# Mutating a minibinder against a Paenibacillus DUF4183 domain

A phenylalanine on one of the target's strands, met by three binder phenylalanines in the starting model, was the most distinctive residue of this site. The target was a DUF4183 domain-containing protein from Paenibacillus, and the binder had 63 residues and two helices. All structures and binding effects here were computed, and only experiments could confirm them.

Target sequence: MNDGNGVIRLIAKPWIIRIEHPCTASSATSSTVMPPQSCASIFPAPPPQPPPPEKDRILKVDTFQYVAICDGLKYEYTNAEAQPQYGSSDILNPLTVSYTNLFLNGMLQPLNVYKVETGLLTLNEVPVEGTPLTLQFVKIYHVEIS

Starting binder: MRFSMEFILEFFREFEKFQEKNLKKAAKALPDLEGEELEKAFRELQQAEYEFFYEYYYKYLKS

Folding the sequences together gives this model.
Amino acid sequence: MNDGNGVIRLIAKPWIIRIEHPCTASSATSSTVMPPQSCASIFPAPPPQPPPPEKDRILKVDTFQYVAICDGLKYEYTNAEAQPQYGSSDILNPLTVSYTNLFLNGMLQPLNVYKVETGLLTLNEVPVEGTPLTLQFVKIYHVEIS
Amino acid sequence: MRFSMEFILEFFREFEKFQEKNLKKAAKALPDLEGEELEKAFRELQQAEYEFFYEYYYKYLKS
Repeated sequence: MNDGNGVIRLIAKPWIIRIEHPCTASSATSSTVMPPQSCASIFPAPPPQPPPPEKDRILKVDTFQYVAICDGLKYEYTNAEAQPQYGSSDILNPLTVSYTNLFLNGMLQPLNVYKVETGLLTLNEVPVEGTPLTLQFVKIYHVEIS
Repeated sequence: MRFSMEFILEFFREFEKFQEKNLKKAAKALPDLEGEELEKAFRELQQAEYEFFYEYYYKYLKS
């Protein structure tokens, strides 16, 4: 199992209705030697540990694109409509990504005109036949190097 | 008017380059932000993506 290799912290948009999924911190102990403070003991106890050094925390941005060609008939798009010749992914679980962007004929759509579920994209209106459809998934997260 | 998929995907790659740069800049602050400050940072990020997209869209998709 390779999920003990780091802590993943998904950064989600505040206006997306989702349950925030905090990554479980790994038990890896990364100790940074703090300079001793021989100051008076009237200070509050120091934090248990300093935060990890900045370079132990790698920001990653992954994008995935579902690509389809509209048939002019349907409101619902599934993994069956994915166009592999354009490198299309499946329609991902929106709870595993930070946000989505829908493009119809290159035009970015407001969030209130579509809905995404695992394997299903539902549109409020039927696009014109032949319309290129791209649903982008953006995943923003930190990976701690153990 | 319908654009070719090749044109759409090329335009999309340009948008993703901007998107990645903008996200990386914002994300340097994100671990230290909570509540309202985090929401504000995301709104500024989204506003920048929106403005870049529509400025770029107008240039490429309307010409």

Each mutant was made from the best design so far and compared with it.

## R2I and F3V

In the binder's opening loop, Arg2 lay against target Gly130 and Pro132, while Phe3 made a backbone hydrogen bond to target Asn105. The mutant was expected to bind about as well, so the starting design stayed. Ile2 added a contact with target Thr131, and Val3 kept the hydrogen bond, which needs no particular side chain.

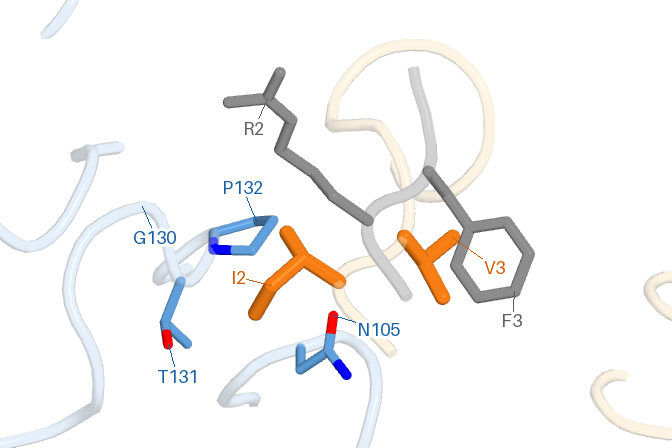
R2I and F3V beside target Asn105, Gly130, Thr131 and Pro132, with old side chains gray, new ones orange and target residues blue. Dashes in these pictures mark polar contacts in a single prediction; some don't hold up in repeat predictions, and the text doesn't count them.

## F42W and E49I

On helix 2, Phe42 had no steady contact, while Glu49 touched and hydrogen-bonded to target Tyr99. These mutations were expected to reduce affinity. No reliable binding mode emerged. Isoleucine cannot make that side-chain bond, although the bulkier tryptophan may also have mattered.

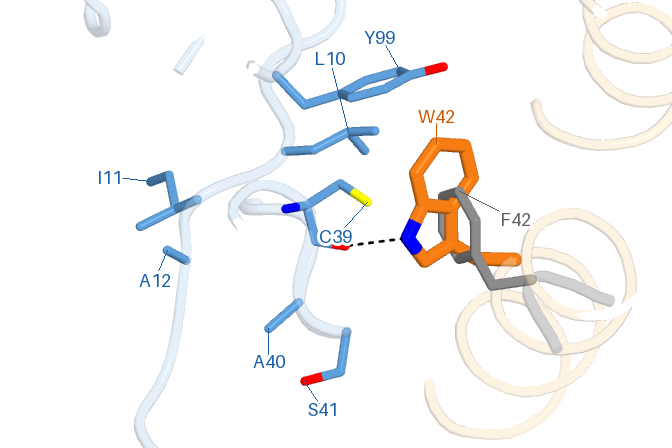
F42W near target Leu10, Ile11, Ala12 and Tyr99.

## R2L and K28E

Arg2 still rested on target Gly130 and Pro132, and Lys28 in helix 1 had no lasting partner. This mutant was expected to be a stronger binder and became the best design so far. Leu2 settled against target Asn105, Gly130 and Thr131, while Glu28 made no steady contact. Leucine may suit this uncharged patch better than arginine, but the binder also shifted, and neither mutation was tested alone.

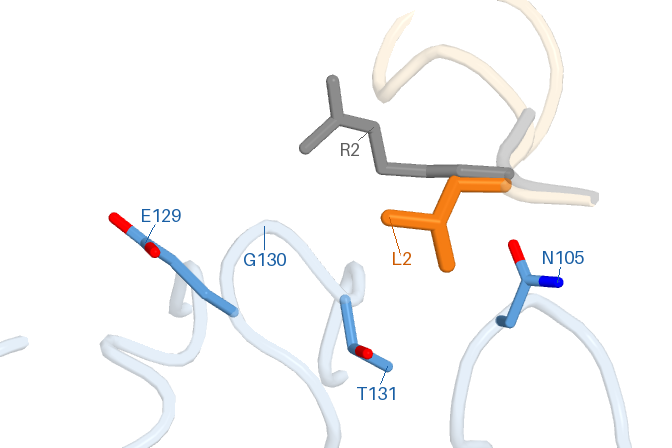
R2L beside target Asn105, Glu129, Gly130 and Thr131.

## L2E and M5L

Leu2 held its new patch, and Met5 in helix 1 nestled against target Val67, Tyr86 and Pro132. The pair was expected to reduce affinity. Neither replacement held a contact, and binder Met1 and Phe3 lost their backbone bonds to target Asn105. An added charge and a shorter, branched side chain may together have loosened this end.

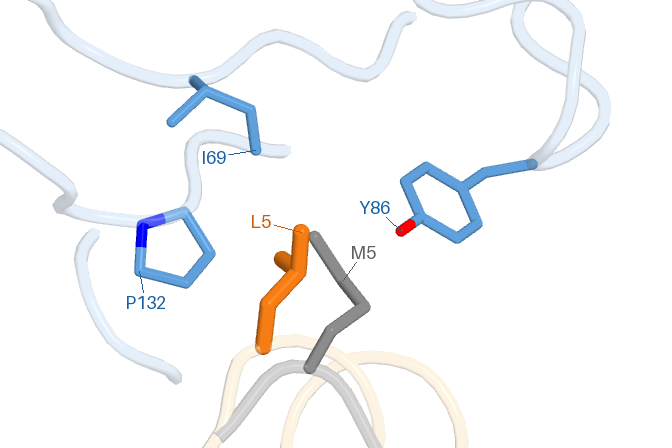
M5L near target Ile69, Tyr86 and Pro132.

## Q19H and K24L

In helix 1, Gln19 hydrogen-bonded to target Gln136, and Lys24 had no steady contact. A weaker binder was expected, and the complex could not be modelled with confidence. Histidine may have lacked the reach and geometry to replace the glutamine.

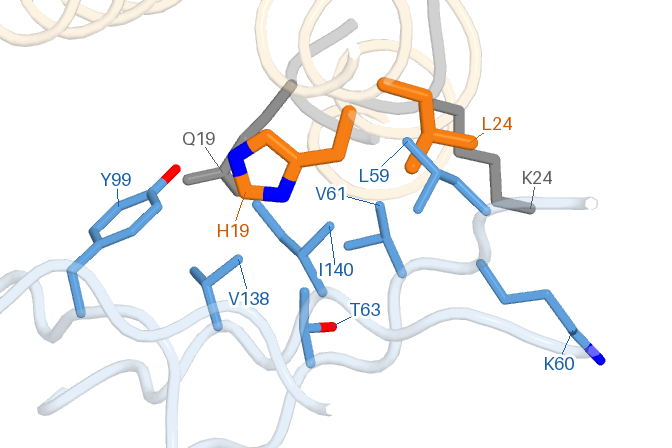
Q19H and K24L with target residues including Leu59, Val61, Thr63 and Val138.

## Q19D and F42H

Gln19 bonded to target Gln136, and Phe42 by now touched target Ile8 and Ile140. These mutations were also expected to reduce affinity. The binder's placement was uncertain. Aspartate is shorter than glutamine and histidine more polar than phenylalanine, so either could have been responsible.

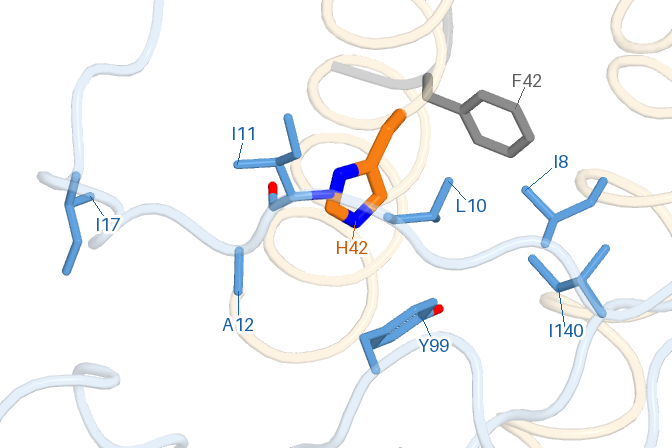
F42H near target Ile8, Leu10, Ile17 and Ile140.

## M5Y and Q19E

This mutant replaced Met5, which sat on target Val67, Tyr86 and Pro132, and Gln19, the partner of target Gln136. It was expected to be a much weaker binder. No dependable complex was obtained. Tyrosine may have crowded the methionine's site, while glutamate kept glutamine's shape but added charge and lost its hydrogen-bond donor.

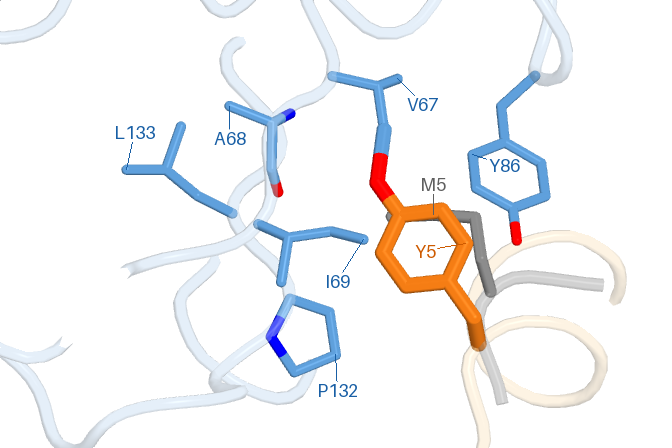
M5Y near target Val67, Ile69, Tyr86 and Pro132.

## L38A and F42Y

Leu38 in helix 2 had no regular partner, while Phe42 leaned on target Ile8 and Ile140. Affinity was expected to stay about the same, and the mutations were not kept. Tyr42 touched target Ile8 and Leu10, apparently exchanging one hydrophobic contact for another.

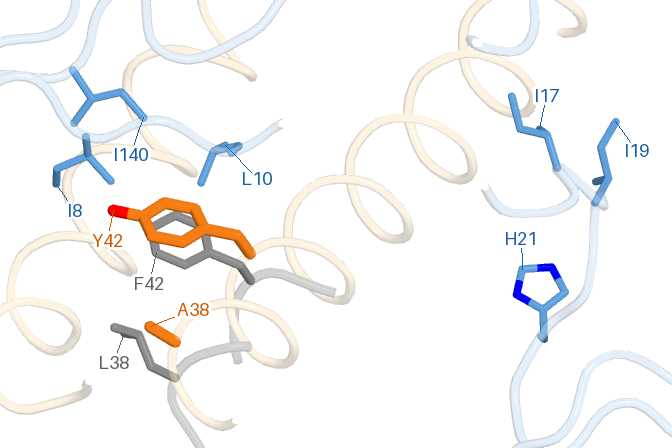
F42Y and L38A with target Ile8, Leu10, Ile17 and Ile140.

## E49M and Y57T

Glu49 hydrogen-bonded to target Tyr99, and Tyr57, farther along helix 2, rested on target Met107. The mutant was expected to be a weaker binder. Both positions lost their contacts, and binder Phe15 and Phe53 left target Phe103. New contacts around target Ser98 and Tyr99 apparently did not compensate.

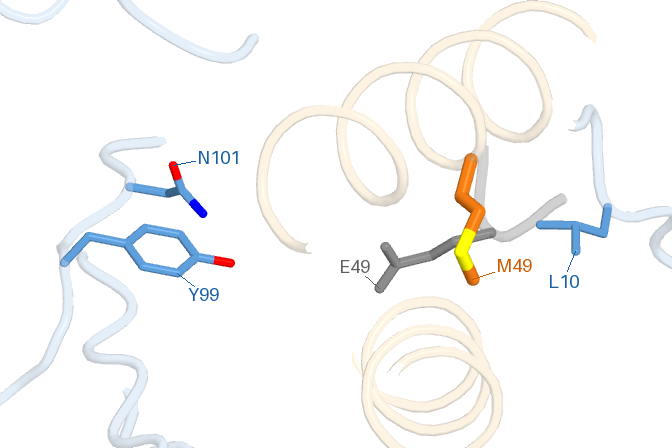
E49M near target Leu10, Tyr99 and Asn101.

## E20M and A29L

In helix 1, Glu20 only grazed target Val61, and Ala29 had no steady contact. The pair was expected to enhance affinity, and both were carried forward. Met20 packed against Val61, plausibly a better match for a hydrophobic side chain than for a carboxylate. Leu29 found no stable partner, but the binder shifted and its Glu34 formed a salt bridge with target Arg57, so the gain could not be assigned to one mutation.

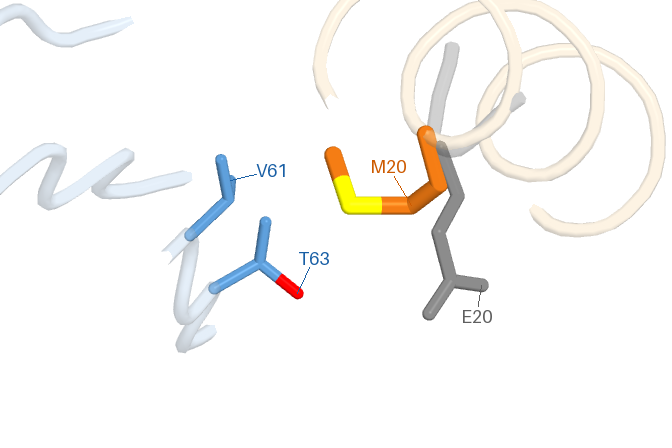
E20M beside target Val61 and Thr63.

## F12S and Q46I

Phe12 in helix 1 covered target Gln65, Phe103, Thr134 and Gln136, while Gln46 in helix 2 brushed target Tyr99. Little change in affinity was expected, and the best design so far remained. Ser12 kept only faint contacts, but Ile46 packed on Tyr99 and binder Tyr50 gained a hydrogen bond to target Asn101. Gains and losses may have cancelled.

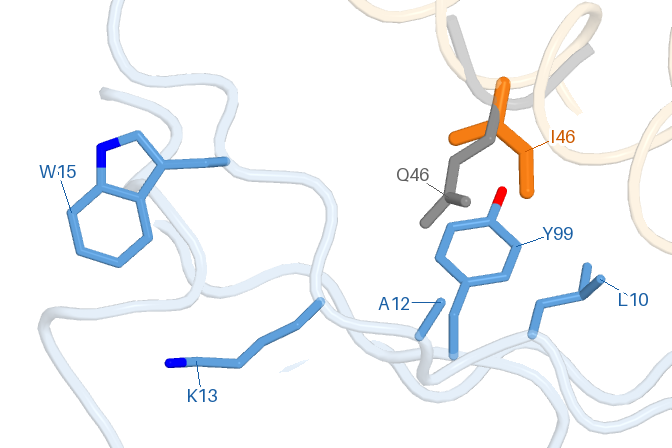
Q46I near target Leu10, Trp15 and Tyr99.

## E49V and E55D

Glu49 bonded to target Tyr99, whereas Glu55 on the same helix had no steady contact. These mutations were expected to reduce affinity sharply. The model gave no trustworthy placement. Valine removed the hydrogen-bonding group, and both replacements are poorer helix formers than glutamate, which may have compounded the loss.

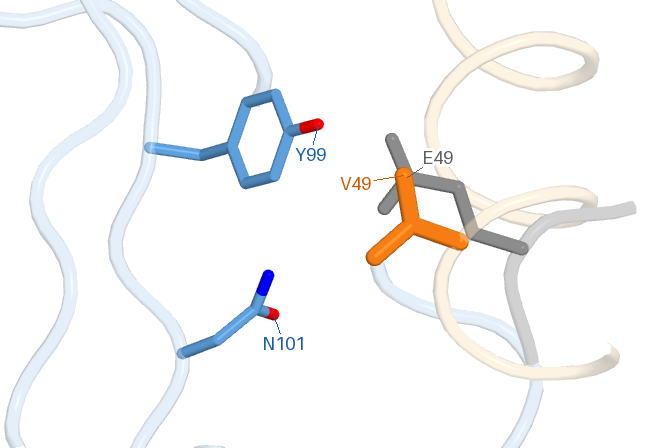
E49V near target Tyr99 and Asn101.

## M1N and E49K

Met1 bonded through its backbone to target Asn105, and Glu49 through its side chain to target Tyr99. A weaker binder was expected. Asn1 kept the backbone bond, but Lys49 bonded to target Asn101 instead, and binder Tyr54 lost its bond to the backbone of target Leu108. Together with the isoleucine, methionine and valine mutants, this suggested a preference for glutamate at position 49.

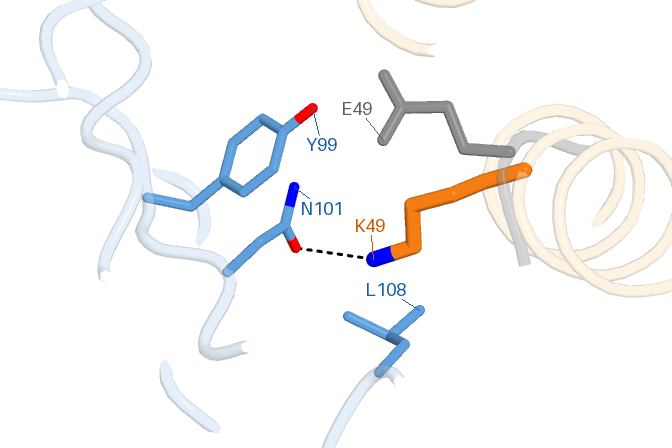
E49K near target Tyr99, Asn101 and Leu108.

## Q46F and Y58M

Gln46 lightly touched target Tyr99, and Tyr58 near the end of helix 2 had no lasting contact. The mutant was expected to be a comparable binder and was set aside. Phe46 packed on target Tyr99 and Asn101, but binder Glu49 lost its Tyr99 bond and Phe53 left target Phe103 and Met107. The new packing may have offset those losses.

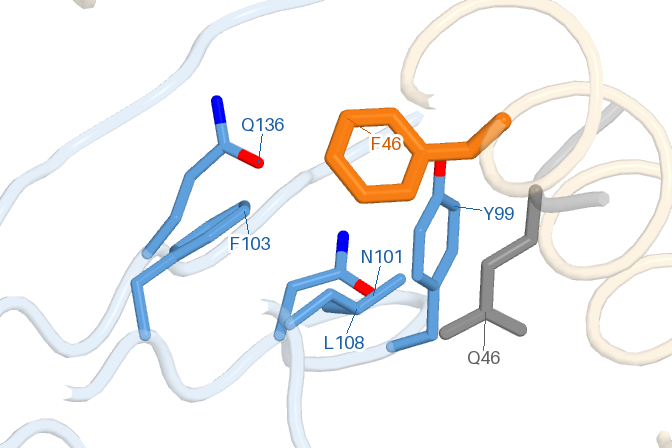
Q46F with target Tyr99, Asn101, Phe103 and Leu108.

## Y54E and K62N

Tyr54 in helix 2 lay on target Met107 and Leu108 and bonded to the latter's backbone, while Lys62 in the tail had no steady contact. Affinity was expected to be essentially unchanged, and neither mutation was retained. Neither new residue engaged the target, and the contacts did not explain why losing the tyrosine cost so little.

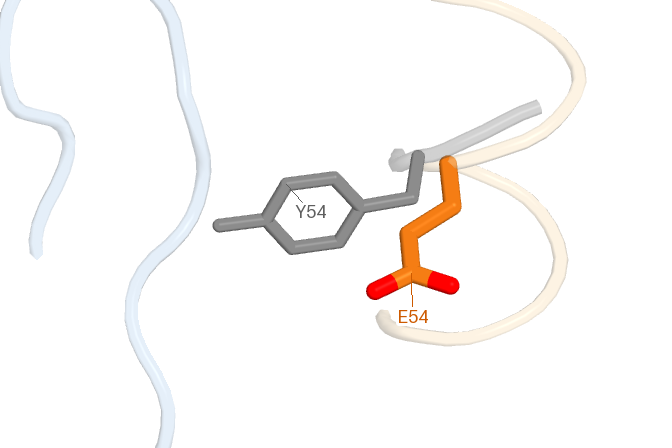
Y54E, with no target residue close enough to be drawn.

## L30I and A48V

Leu30, in the loop between the helices, skimmed target Leu59, and Ala48 in helix 2 had no steady contact. This pair was expected to enhance affinity greatly and was kept. Ile30 packed on target Leu59 and Val48 on target Ile16. As the binder shifted, its Glu49 gained a bond to target Asn101, and Tyr58 replaced Tyr57 against target Met107. Both branched side chains probably improved the hydrophobic fit, though their contributions were not separated.

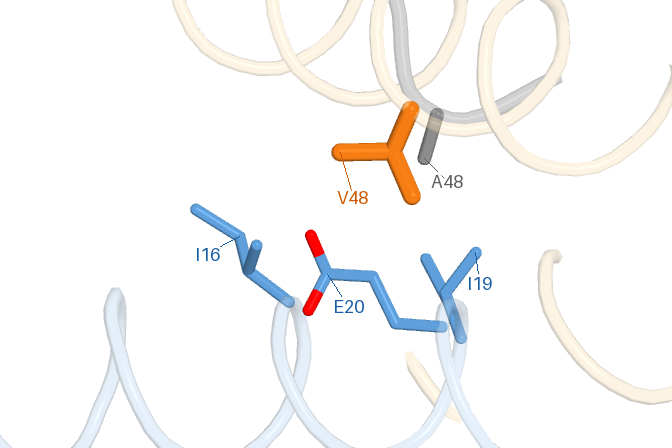
A48V beside target Ile16, Ile19 and Glu20.

## The resulting design

The L30I and A48V mutant was the best overall, and it also carried R2L, K28E, E20M and A29L. It was expected to be a much stronger binder than the start, with a confidently modelled interface in which Leu29 now touched target Trp15.

Final binder: MLFSMEFILEFFREFEKFQMKNLKKAAELIPDLEGEELEKAFRELQQVEYEFFYEYYYKYLKS

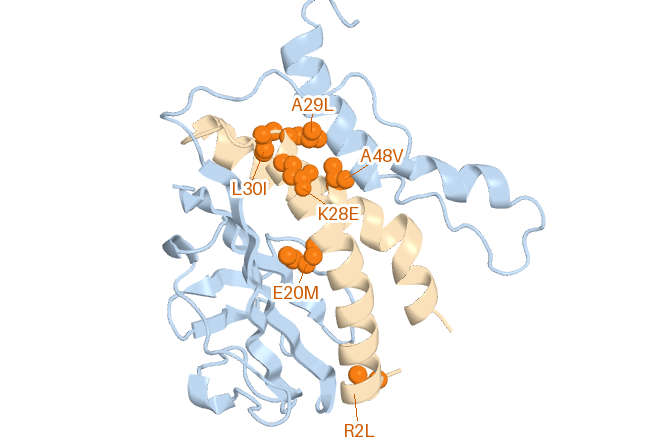
The final complex, with the target pale blue, the binder pale orange and side chains that differ from the start as orange spheres.

## What this target wanted

The predictions favored hydrophobic side chains at several separate patches: binder Leu2 by target Gly130 and Thr131, Met5 by target Val67, Tyr86 and Pro132, Met20 on target Val61, Ile30 on target Leu59, and Val48 on target Ile16. Binder Phe12, Phe15 and Phe53 surrounded target Phe103, although Phe12 could be lost in one pairing.

The favored polar contacts were binder Gln19 with target Gln136, binder Glu49 with target Tyr99 and Asn101, and the binder's opening backbone with target Asn105. Every mutant that replaced Met5, Gln19 or Glu49 was expected to be a weaker binder. The predictions argued against those replacements and, less clearly, against glutamate at position 2 or tryptophan or histidine at position 42. All mutations came in pairs, so these preferences remained inferences.